Nanobody variants against a Taylorella DUF1902 protein

An aspartate on a helix of the target, a DUF1902 domain-containing protein from Taylorella, meets both charged and nonpolar side chains of the starting nanobody.

Target sequence: MLGYRIGLPFWKSFAKLGIPLSLRIIIKHDEEANVYYATSPDLKSLIVESDTIENLLKEIELVIEDLLEVFIAKAHTIANPKIMFPSKSISI

Starting binder: QLQLVESGGGLVQAGGSMRLSCAASGTSSIAIMGWHRQAPGKQRELVAKILDGNPKYDDSVKGRFTISRDNTKNTVYLQMNSLKVEDTAVYYCAAFVTGEDIGRYWGQGTQVTVSS

Folding the sequences together gives this model.
Amino acid sequence: MLGYRIGLPFWKSFAKLGIPLSLRIIIKHDEEANVYYATSPDLKSLIVESDTIENLLKEIELVIEDLLEVFIAKAHTIANPKIMFPSKSISI
Amino acid sequence: QLQLVESGGGLVQAGGSMRLSCAASGTSSIAIMGWHRQAPGKQRELVAKILDGNPKYDDSVKGRFTISRDNTKNTVYLQMNSLKVEDTAVYYCAAFVTGEDIGRYWGQGTQVTVSS
């Protein structure tokens, strides 16, 4: 997956020039609530929850669209999620 | 800590109108405010959102719903006209914030029930 990581120096400027972006996503399972949720080391306060990993990925895409709309507006770029699973964080 | 409080929901007859409000408190910079809804047995879906005075609507509500925002009060409104039974859902306020914190926050939701 190619892309300049969100949060690195000048990432907004590169996005405005059309450079593809990336966003690290950590998926975890909350066993008490029986939900999957996602956070990002690159985007603080990002919390996305869903009952399945499939729905969670859909919600992440929607949040990324809002992010680009706010910071880049009409820019010719995309941001690809880079999904990461901690080795012991998902329990099914 | 951002809090979003919805008000204005309730029961309305088909063809009627209803106005929802959502006030944000305890906030930093809120870039996008909007409304989502979740009907029984369905996934939550976008209804409308507004960024810098530019609204976007789901096709199912275009021409019937109007979103507006008062930035001085950090309050978003949803005027719902020509309501249909299919509009019955829990309506959630959403805010996408920027600044030192970046993310999307949700209200607790308000029930809208459209009877025939």
């Amino acid at each position: 997956m190619l892309g300049y990581r969100i949060g690195l120096p000048f990432w907004k400027s590169f996005a405005k020039l059309g450079i593809p972006l990336s966003l690290r996503i950590i998926i975890k399972h909350d066993e008490e609530a029986n939900v999957y949720y996602a956070t990002s080391p690159d985007l603080k306060s990002l919390i996305v929850e869903s009952d399945t990993i499939e729905n969670l990925l859909k919600e992440i895409e929607l949040v990324i669209e809002d992010l680009l709309e706010v910071f880049i507006a009409k820019a010719h770029t995309i941001a690809n999620p880079k999904i990461m699973f901690p080795s012991k964080s998902i329990s099914i | 800590q951002l809090q979003l409080v919805e008000s204005g929901g309730g029961l309305v007859q088909a063809g009627g109108s209803m106005r929802l409000s959502c006030a944000a408190s305890g906030t930093s910079s809120i870039a996008i405010m909007g409304w989502h809804r979740q009907a029984p047995g369905k996934q939550r879906e976008l209804v409308a959102k507004i960024l810098d005075g530019n609204p976007k609507y789901d096709d199912s509500v275009k021409g019937r719903f109007t979103i507006s925002r008062d930035n001085t009060k950090n309050t978003v409104y949803l005027q719902m006209n020509s309501l249909k039974v299919e509009d019955t859902a829990v309506y959630y306020c959403a805010a996408f914030v920027t600044g030192e914190d970046i993310g999307r926050y949700w209200g607790q939701g308000t029930q809208v029930t459209v009877s025939s």

All structures and binding verdicts here are computed predictions, untested by experiment. Numbering runs sequentially along each chain, not by an antibody scheme. Each round mutates the working design, the best binder so far, and is judged against it.

Round 1. Binder Ile32 and Phe96 both rest against target Asp66 and Val70, and Phe96 also reaches Leu67. Briefly, what does I32N+F96R do to binding?

Result: It greatly impairs predicted binding, leaving no reliable pose. Polar replacements probably suit this largely nonpolar patch poorly.

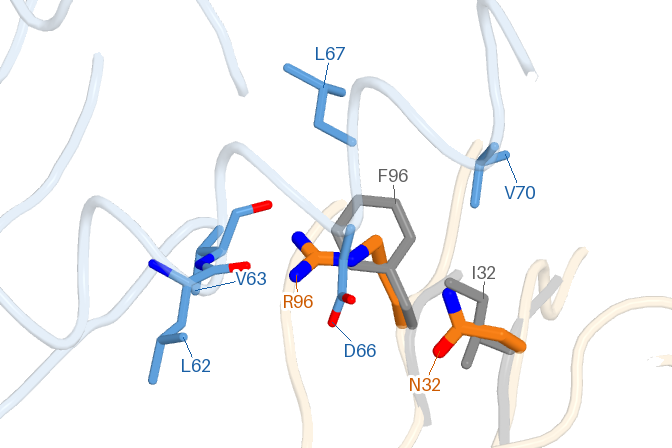
I32N+F96R laid onto the earlier pose, with old side chains gray, new ones orange, and target residues including Asp66, Leu67 and Val70 blue. Each close-up shows one of several predicted models, with close polar atoms joined by dashes; the discussion ignores those that don't recur across predictions.

Round 2. Binder Lys49 forms salt bridges with target Asp66 and Glu69, beside the patch under binder Phe96. Rate K49Y+F96M: helps, hurts, or neutral?

Result: It hurts in the prediction, and the binder's placement is uncertain. Losing the charge, the ring at 96, or both may be responsible.

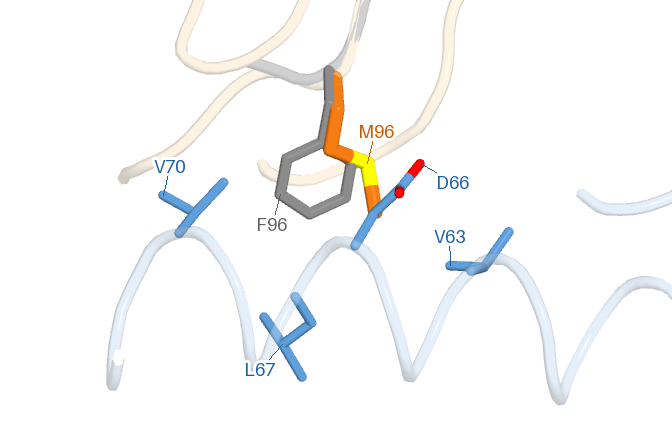
F96M laid onto the earlier pose, near target Val63, Asp66, Leu67 and Val70.

Round 3. Binder Ala31, in CDR1, shares target Val70 with binder Phe96. Does A31F+F96M strengthen binding?

Result: No, predicted binding gets much weaker, with no dependable pose. A ring at 31 may crowd the helix, though neither mutation is tested alone.

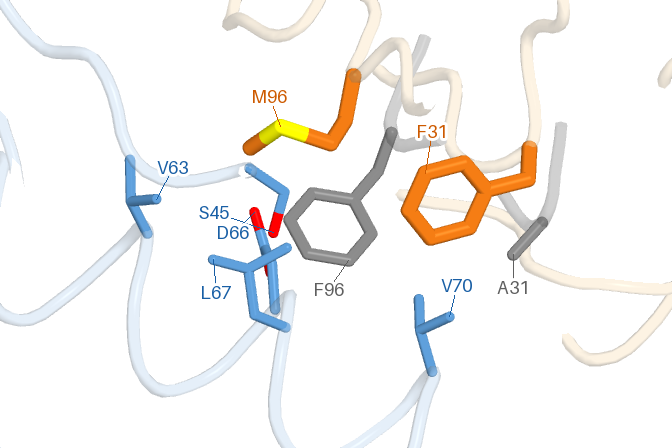
A31F+F96M with target Ser45, Val63, Asp66, Leu67 and Val70.

Round 4. Binder Phe96, in CDR3, covers target Asp66, Leu67 and Val70. In short, how does F96D affect binding?

Result: It severely impairs modelled binding, and no clear pose emerges. Aspartate probably strips cover from the nonpolar residues while repelling target Asp66.

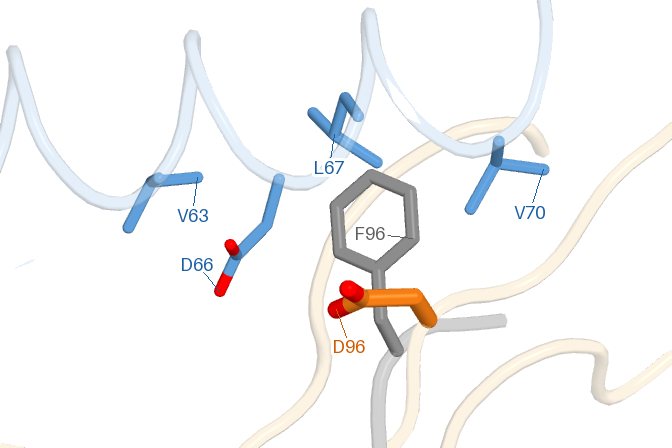
F96D with target Val63, Asp66, Leu67 and Val70.

Round 5. Binder Ile102 contacts target Leu43 and Phe71, while binder Arg104 pairs with target Glu59 and Asp66. Is I102N+R104S helpful, harmful, or neutral?

Result: Very harmful, by prediction. The binder cannot be placed reliably, plausibly because salt bridges and a nonpolar side chain disappear together.

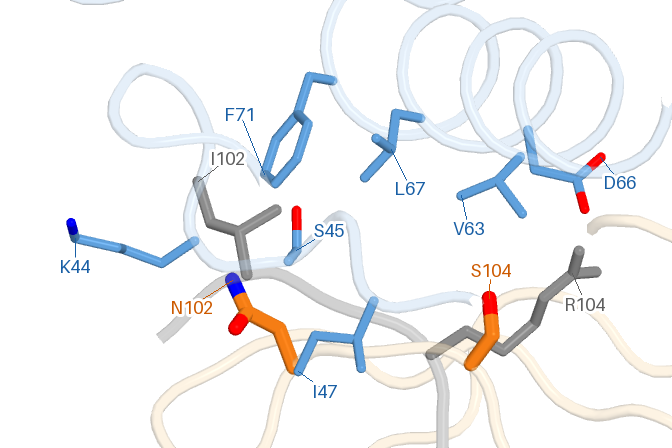
I102N+R104S with target residues including Ser45, Asp66 and Phe71.

Round 6. Binder Asp101 only grazes target Ser45, and binder Ile102 lies against target Leu43 and Phe71. Does D101S+I102N strengthen binding?

Result: No, predicted binding stays about the same, and the pair is not kept. Ser101 still grazes target Ser45, while Asn102 makes a backbone hydrogen bond to it and touches target Leu67. Binder Leu51, Phe96 and Trp106 gain contacts with target Val70, Val63 and Glu59, respectively, perhaps offsetting the lost isoleucine.

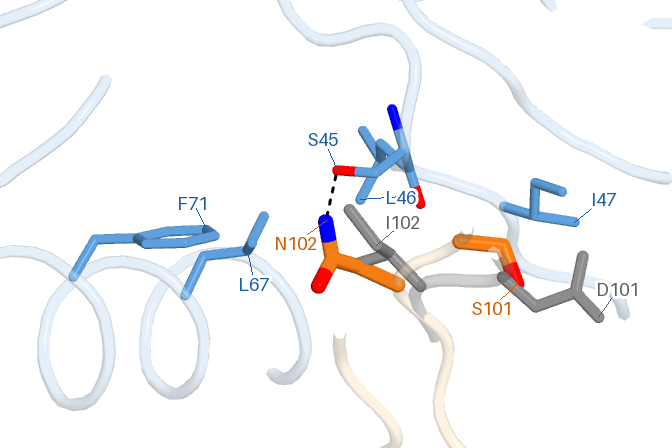
D101S+I102N near target Ser45, Leu67 and Phe71, with the old binder laid onto the new pose.

Round 7. Binder Thr98 leans on target Phe71. Rate T98V: helps, hurts, or neutral?

Result: Neutral in the prediction, so threonine stays. Val98 touches target Val70 as well as Phe71, and its similar shape probably explains the tolerance.

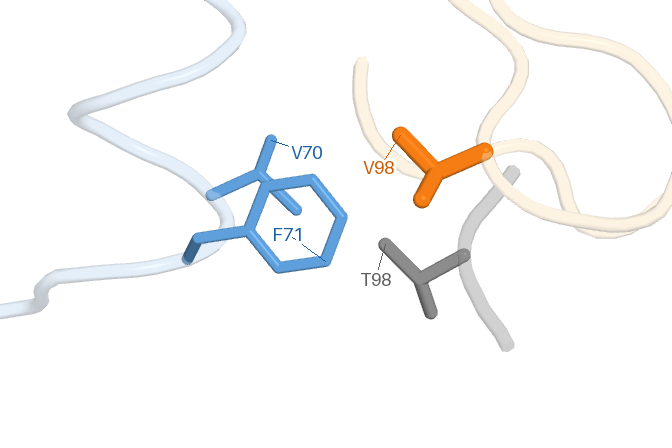
T98V with target Val70 and Phe71.

Round 8. Binder Ile32 sits against target Asp66 and Val70. Does I32Y strengthen binding?

Result: No, computed binding gets far weaker, with no trustworthy pose. Tyrosine may be too bulky this close to the helix.

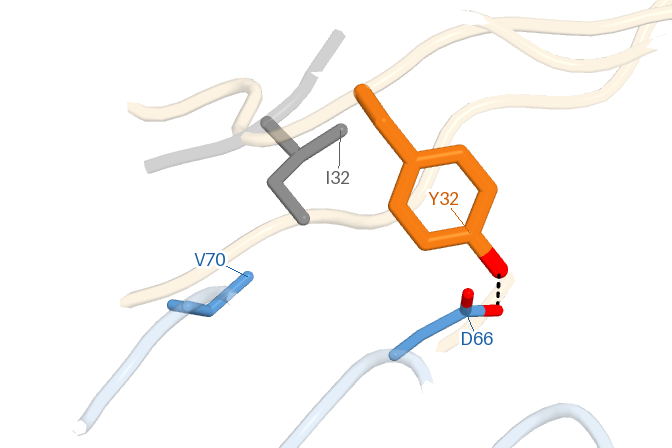
I32Y with target Asp66 and Val70.

Round 9. Binder Ile102 meets target Leu43 and Phe71. Briefly, what does I102Q do to binding?

Result: It sharply impairs predicted binding and leaves the pose unresolved. Lost nonpolar contact may contribute, but asparagine is tolerated alongside D101S, so length or context probably matters too.

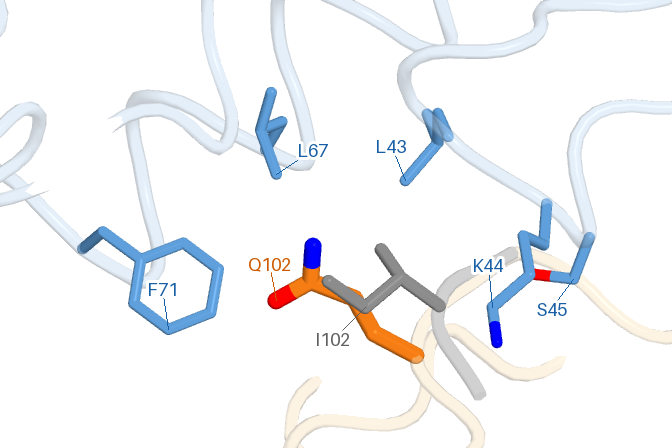
I102Q with target residues including Leu43, Leu67 and Phe71.

Round 10. Binder Val97 has no consistent target contact, and binder Asp101 just brushes target Ser45. Does V97D+D101P help, hurt, or do neither?

Result: It helps predicted binding, and both mutations enter the working design. Asp97 makes no lasting contact, but Pro101 settles against target Ile47. Binder Leu51, Glu100 and Arg104 add packing with target Val70, Ser45 and Glu59, respectively. CDR3 may now fit the target loop better, though neither mutation can take sole credit.

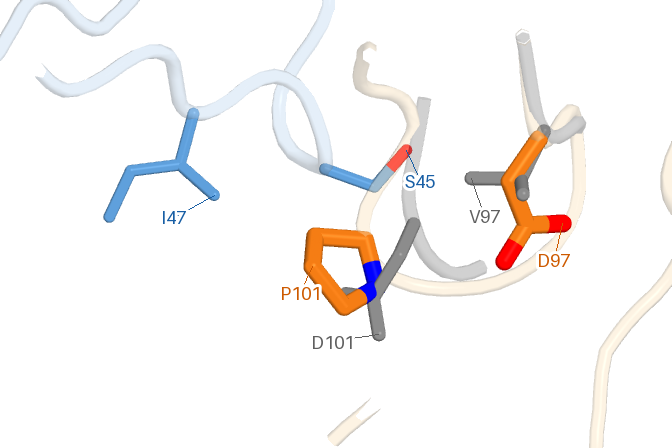
V97D+D101P near target Ser45 and Ile47, with the old binder laid onto the new pose.

Round 11. Binder Pro101 now rests on target Ile47. Does P101R strengthen binding?

Result: Yes, it strengthens predicted binding and is carried forward. Arg101 keeps the Ile47 contact, while binder Glu100 loses its packing with target Ser45. Positive charge may suit this acidic target, but the contacts do not explain the gain.

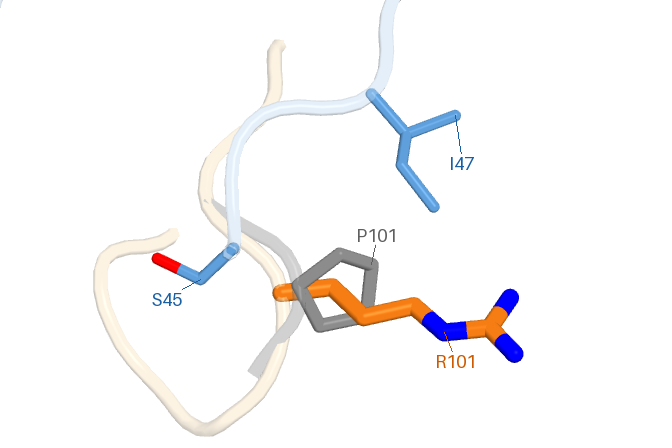
P101R with target Ser45 and Ile47.

Round 12. Binder Ile102 now touches target Leu43, Ser45 and Leu46, with backbone hydrogen bonds to Ser45 and Ile47. Binder Arg104 lies along target Glu59, Leu62 and Val63, forming salt bridges with Glu59 and Asp66. In short, how does I102F+R104M affect binding?

Result: It greatly impairs modelled binding. Phe102 keeps the backbone bonds and touches target Ser45, Leu46 and Phe71, but Met104 retains only target Val63. The lost salt bridges are a likely cause, though not an isolated one.

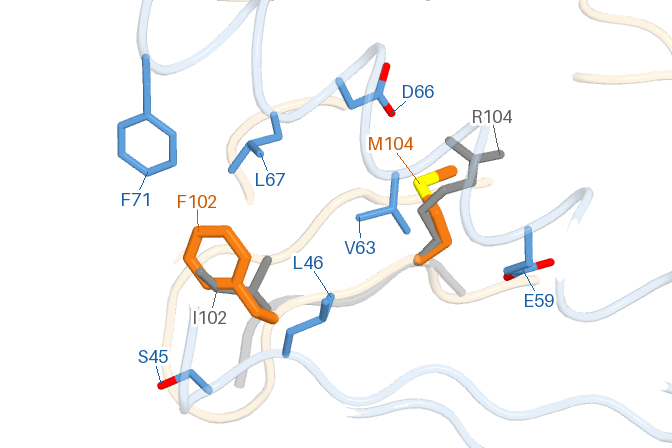
I102F+R104M with target residues including Ser45, Glu59, Asp66 and Phe71.

Round 13. Binder Lys56, in CDR2, forms a salt bridge with target Glu69, while binder Asp97 has no regular partner on the target. Rate K56Y+D97V: helps, hurts, or neutral?

Result: It helps in the prediction, so the working design takes Tyr56 and regains Val97. Neither holds a stable target contact, though binder Thr98 picks up target Phe71 again. The salt bridge appears dispensable, and the reason for the gain is unclear.

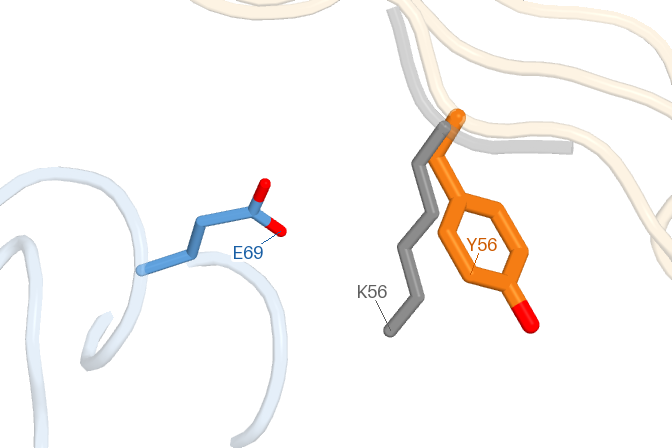
K56Y with target Glu69.

Round 14. Binder Thr98 touches target Phe71. Binder Ile102 bonds to the target loop's backbone and contacts target Ser45, Leu46 and Leu67. Does T98L+I102N strengthen binding?

Result: No, predicted binding gets much weaker, without a credible pose. Leucine may be too large at 98, or asparagine may fit worse here than it does beside binder Ser101.

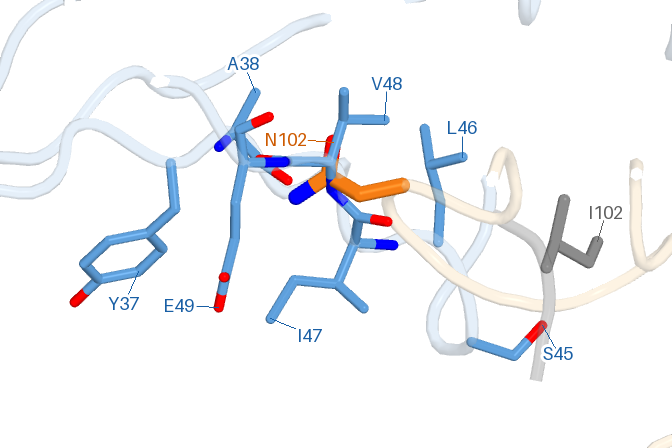
I102N laid onto the earlier pose, near target residues including Ser45, Leu46 and Ile47.

Round 15. Binder Ile32 and Phe96 still share target Asp66 and Val70, with Phe96 also on Leu67. Briefly, what does I32N+F96S do to binding?

Result: It heavily impairs computed binding, and placement becomes unreliable. Small polar side chains probably leave the helix's nonpolar surface uncovered.

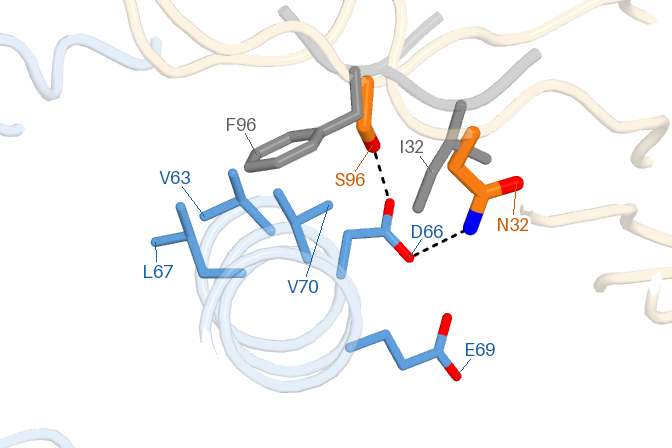
I32N+F96S with target residues including Asp66, Leu67 and Val70.

Round 16. Binder Leu51 lies against target Glu69 and Val70, while binder Arg101 now only skims target Ser45 and Ile47. Is L51F+R101N helpful, harmful, or neutral?

Result: Very harmful to predicted binding. The binder shifts, bringing Phe51 to target Ile47 and leaving Asn101 without a consistent contact. The larger ring may not fit leucine's place on the helix, though the lost charge could also matter.

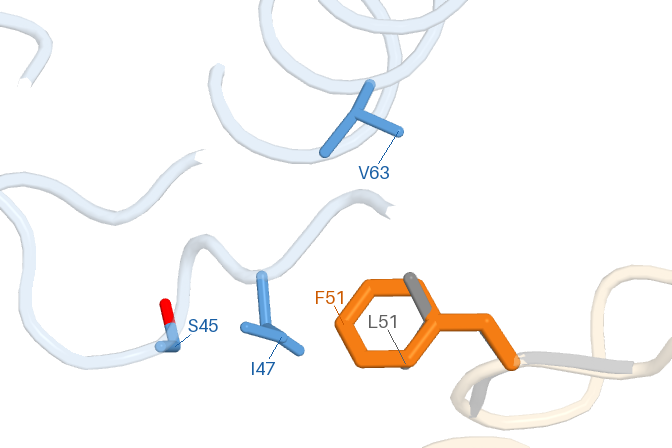
L51F near target Ser45, Ile47 and Val63, with the old binder laid onto the new pose.

Round 17. Binder Gly99 lightly brushes target Ser45, and binder Ile102 contacts target Ser45, Leu46 and Leu67 alongside its backbone bonds. Does G99A+I102V strengthen binding?

Result: No, modelled binding gets far weaker. Ala99 has no lasting contact, and Val102 keeps the backbone bonds while trading target Leu67 for Leu43. These modest changes hardly explain the drop; perhaps CDR3 needs glycine's flexibility.

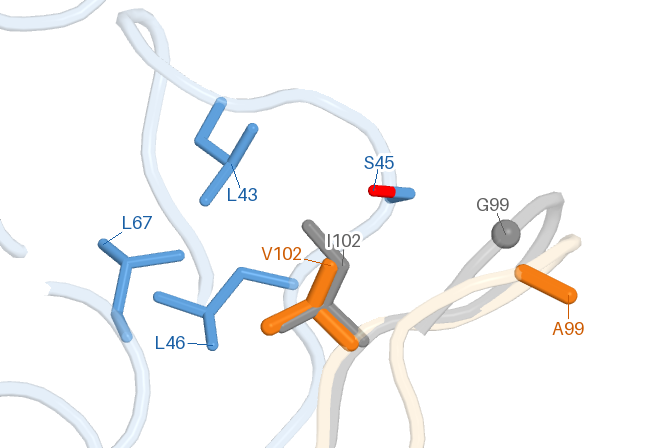
G99A+I102V with target Leu43, Ser45, Leu46 and Leu67.

Round 18. Binder Thr98 rests on target Phe71, and binder Gly99 grazes target Ser45. Rate T98R+G99K: helps, hurts, or neutral?

Result: It hurts predicted binding. Arg98 touches target Val70 and Phe71, but Lys99 finds no stable partner. Binder Lys49 loses its salt bridge to target Asp66, and binder Leu51 and Arg104 lose packing with target Val70 and Glu59, respectively. The long side chains may unsettle the wider fit.

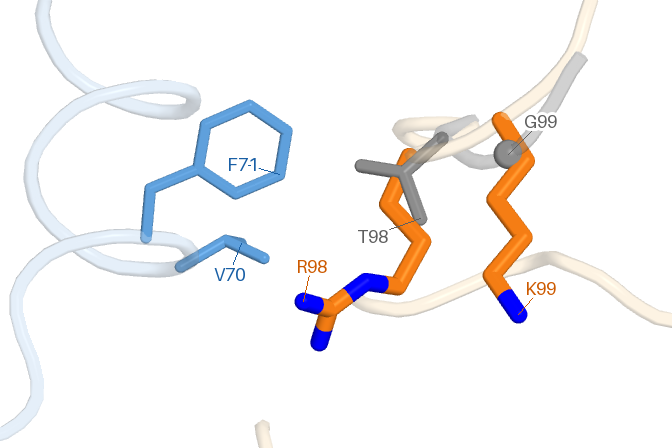
T98R+G99K with target Val70 and Phe71.

The best design overall comes from round 13 and differs from the start by K56Y+D101R. Its predicted binding is far better than the starting binder's, though confidence in the modelled interface is moderate.

Final binder: QLQLVESGGGLVQAGGSMRLSCAASGTSSIAIMGWHRQAPGKQRELVAKILDGNPYYDDSVKGRFTISRDNTKNTVYLQMNSLKVEDTAVYYCAAFVTGERIGRYWGQGTQVTVSS

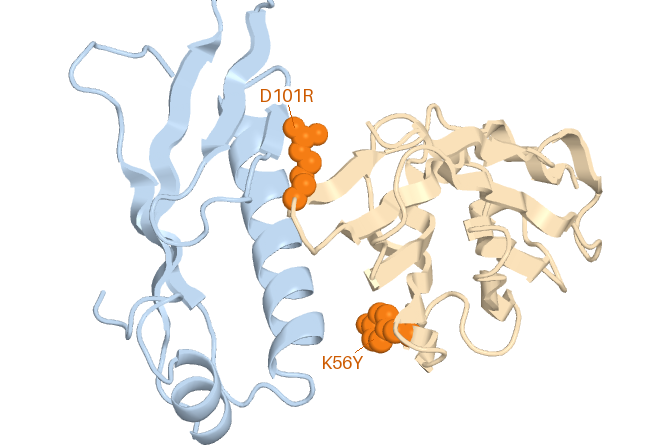
The final complex, with the target pale blue, the binder pale orange and the K56Y+D101R side chains as orange spheres.

The predictions favor a binder that covers the target helix around Leu67, Val70 and Phe71 with mostly nonpolar side chains: aromatic Phe96, aliphatic Ile32 and Leu51, small Ala31, and compact threonine or valine at 98. They favor positive Lys49 and Arg104 opposite target Glu59, Asp66 and Glu69, with binder Trp106 adding a hydrogen bond to target Glu59. Along the target loop, binder Ile102 supplies packing and backbone hydrogen bonds, and arginine is preferred over proline at neighboring 101. Binder position 56 needs no salt bridge.

The clearest things to avoid in the binder are aspartate at 96, tyrosine at 32 and glutamine at 102. On the weaker evidence of paired mutations, the predictions also disfavor removing the charge at 49 or 104, placing rings at 31 or 51, and replacing Gly99.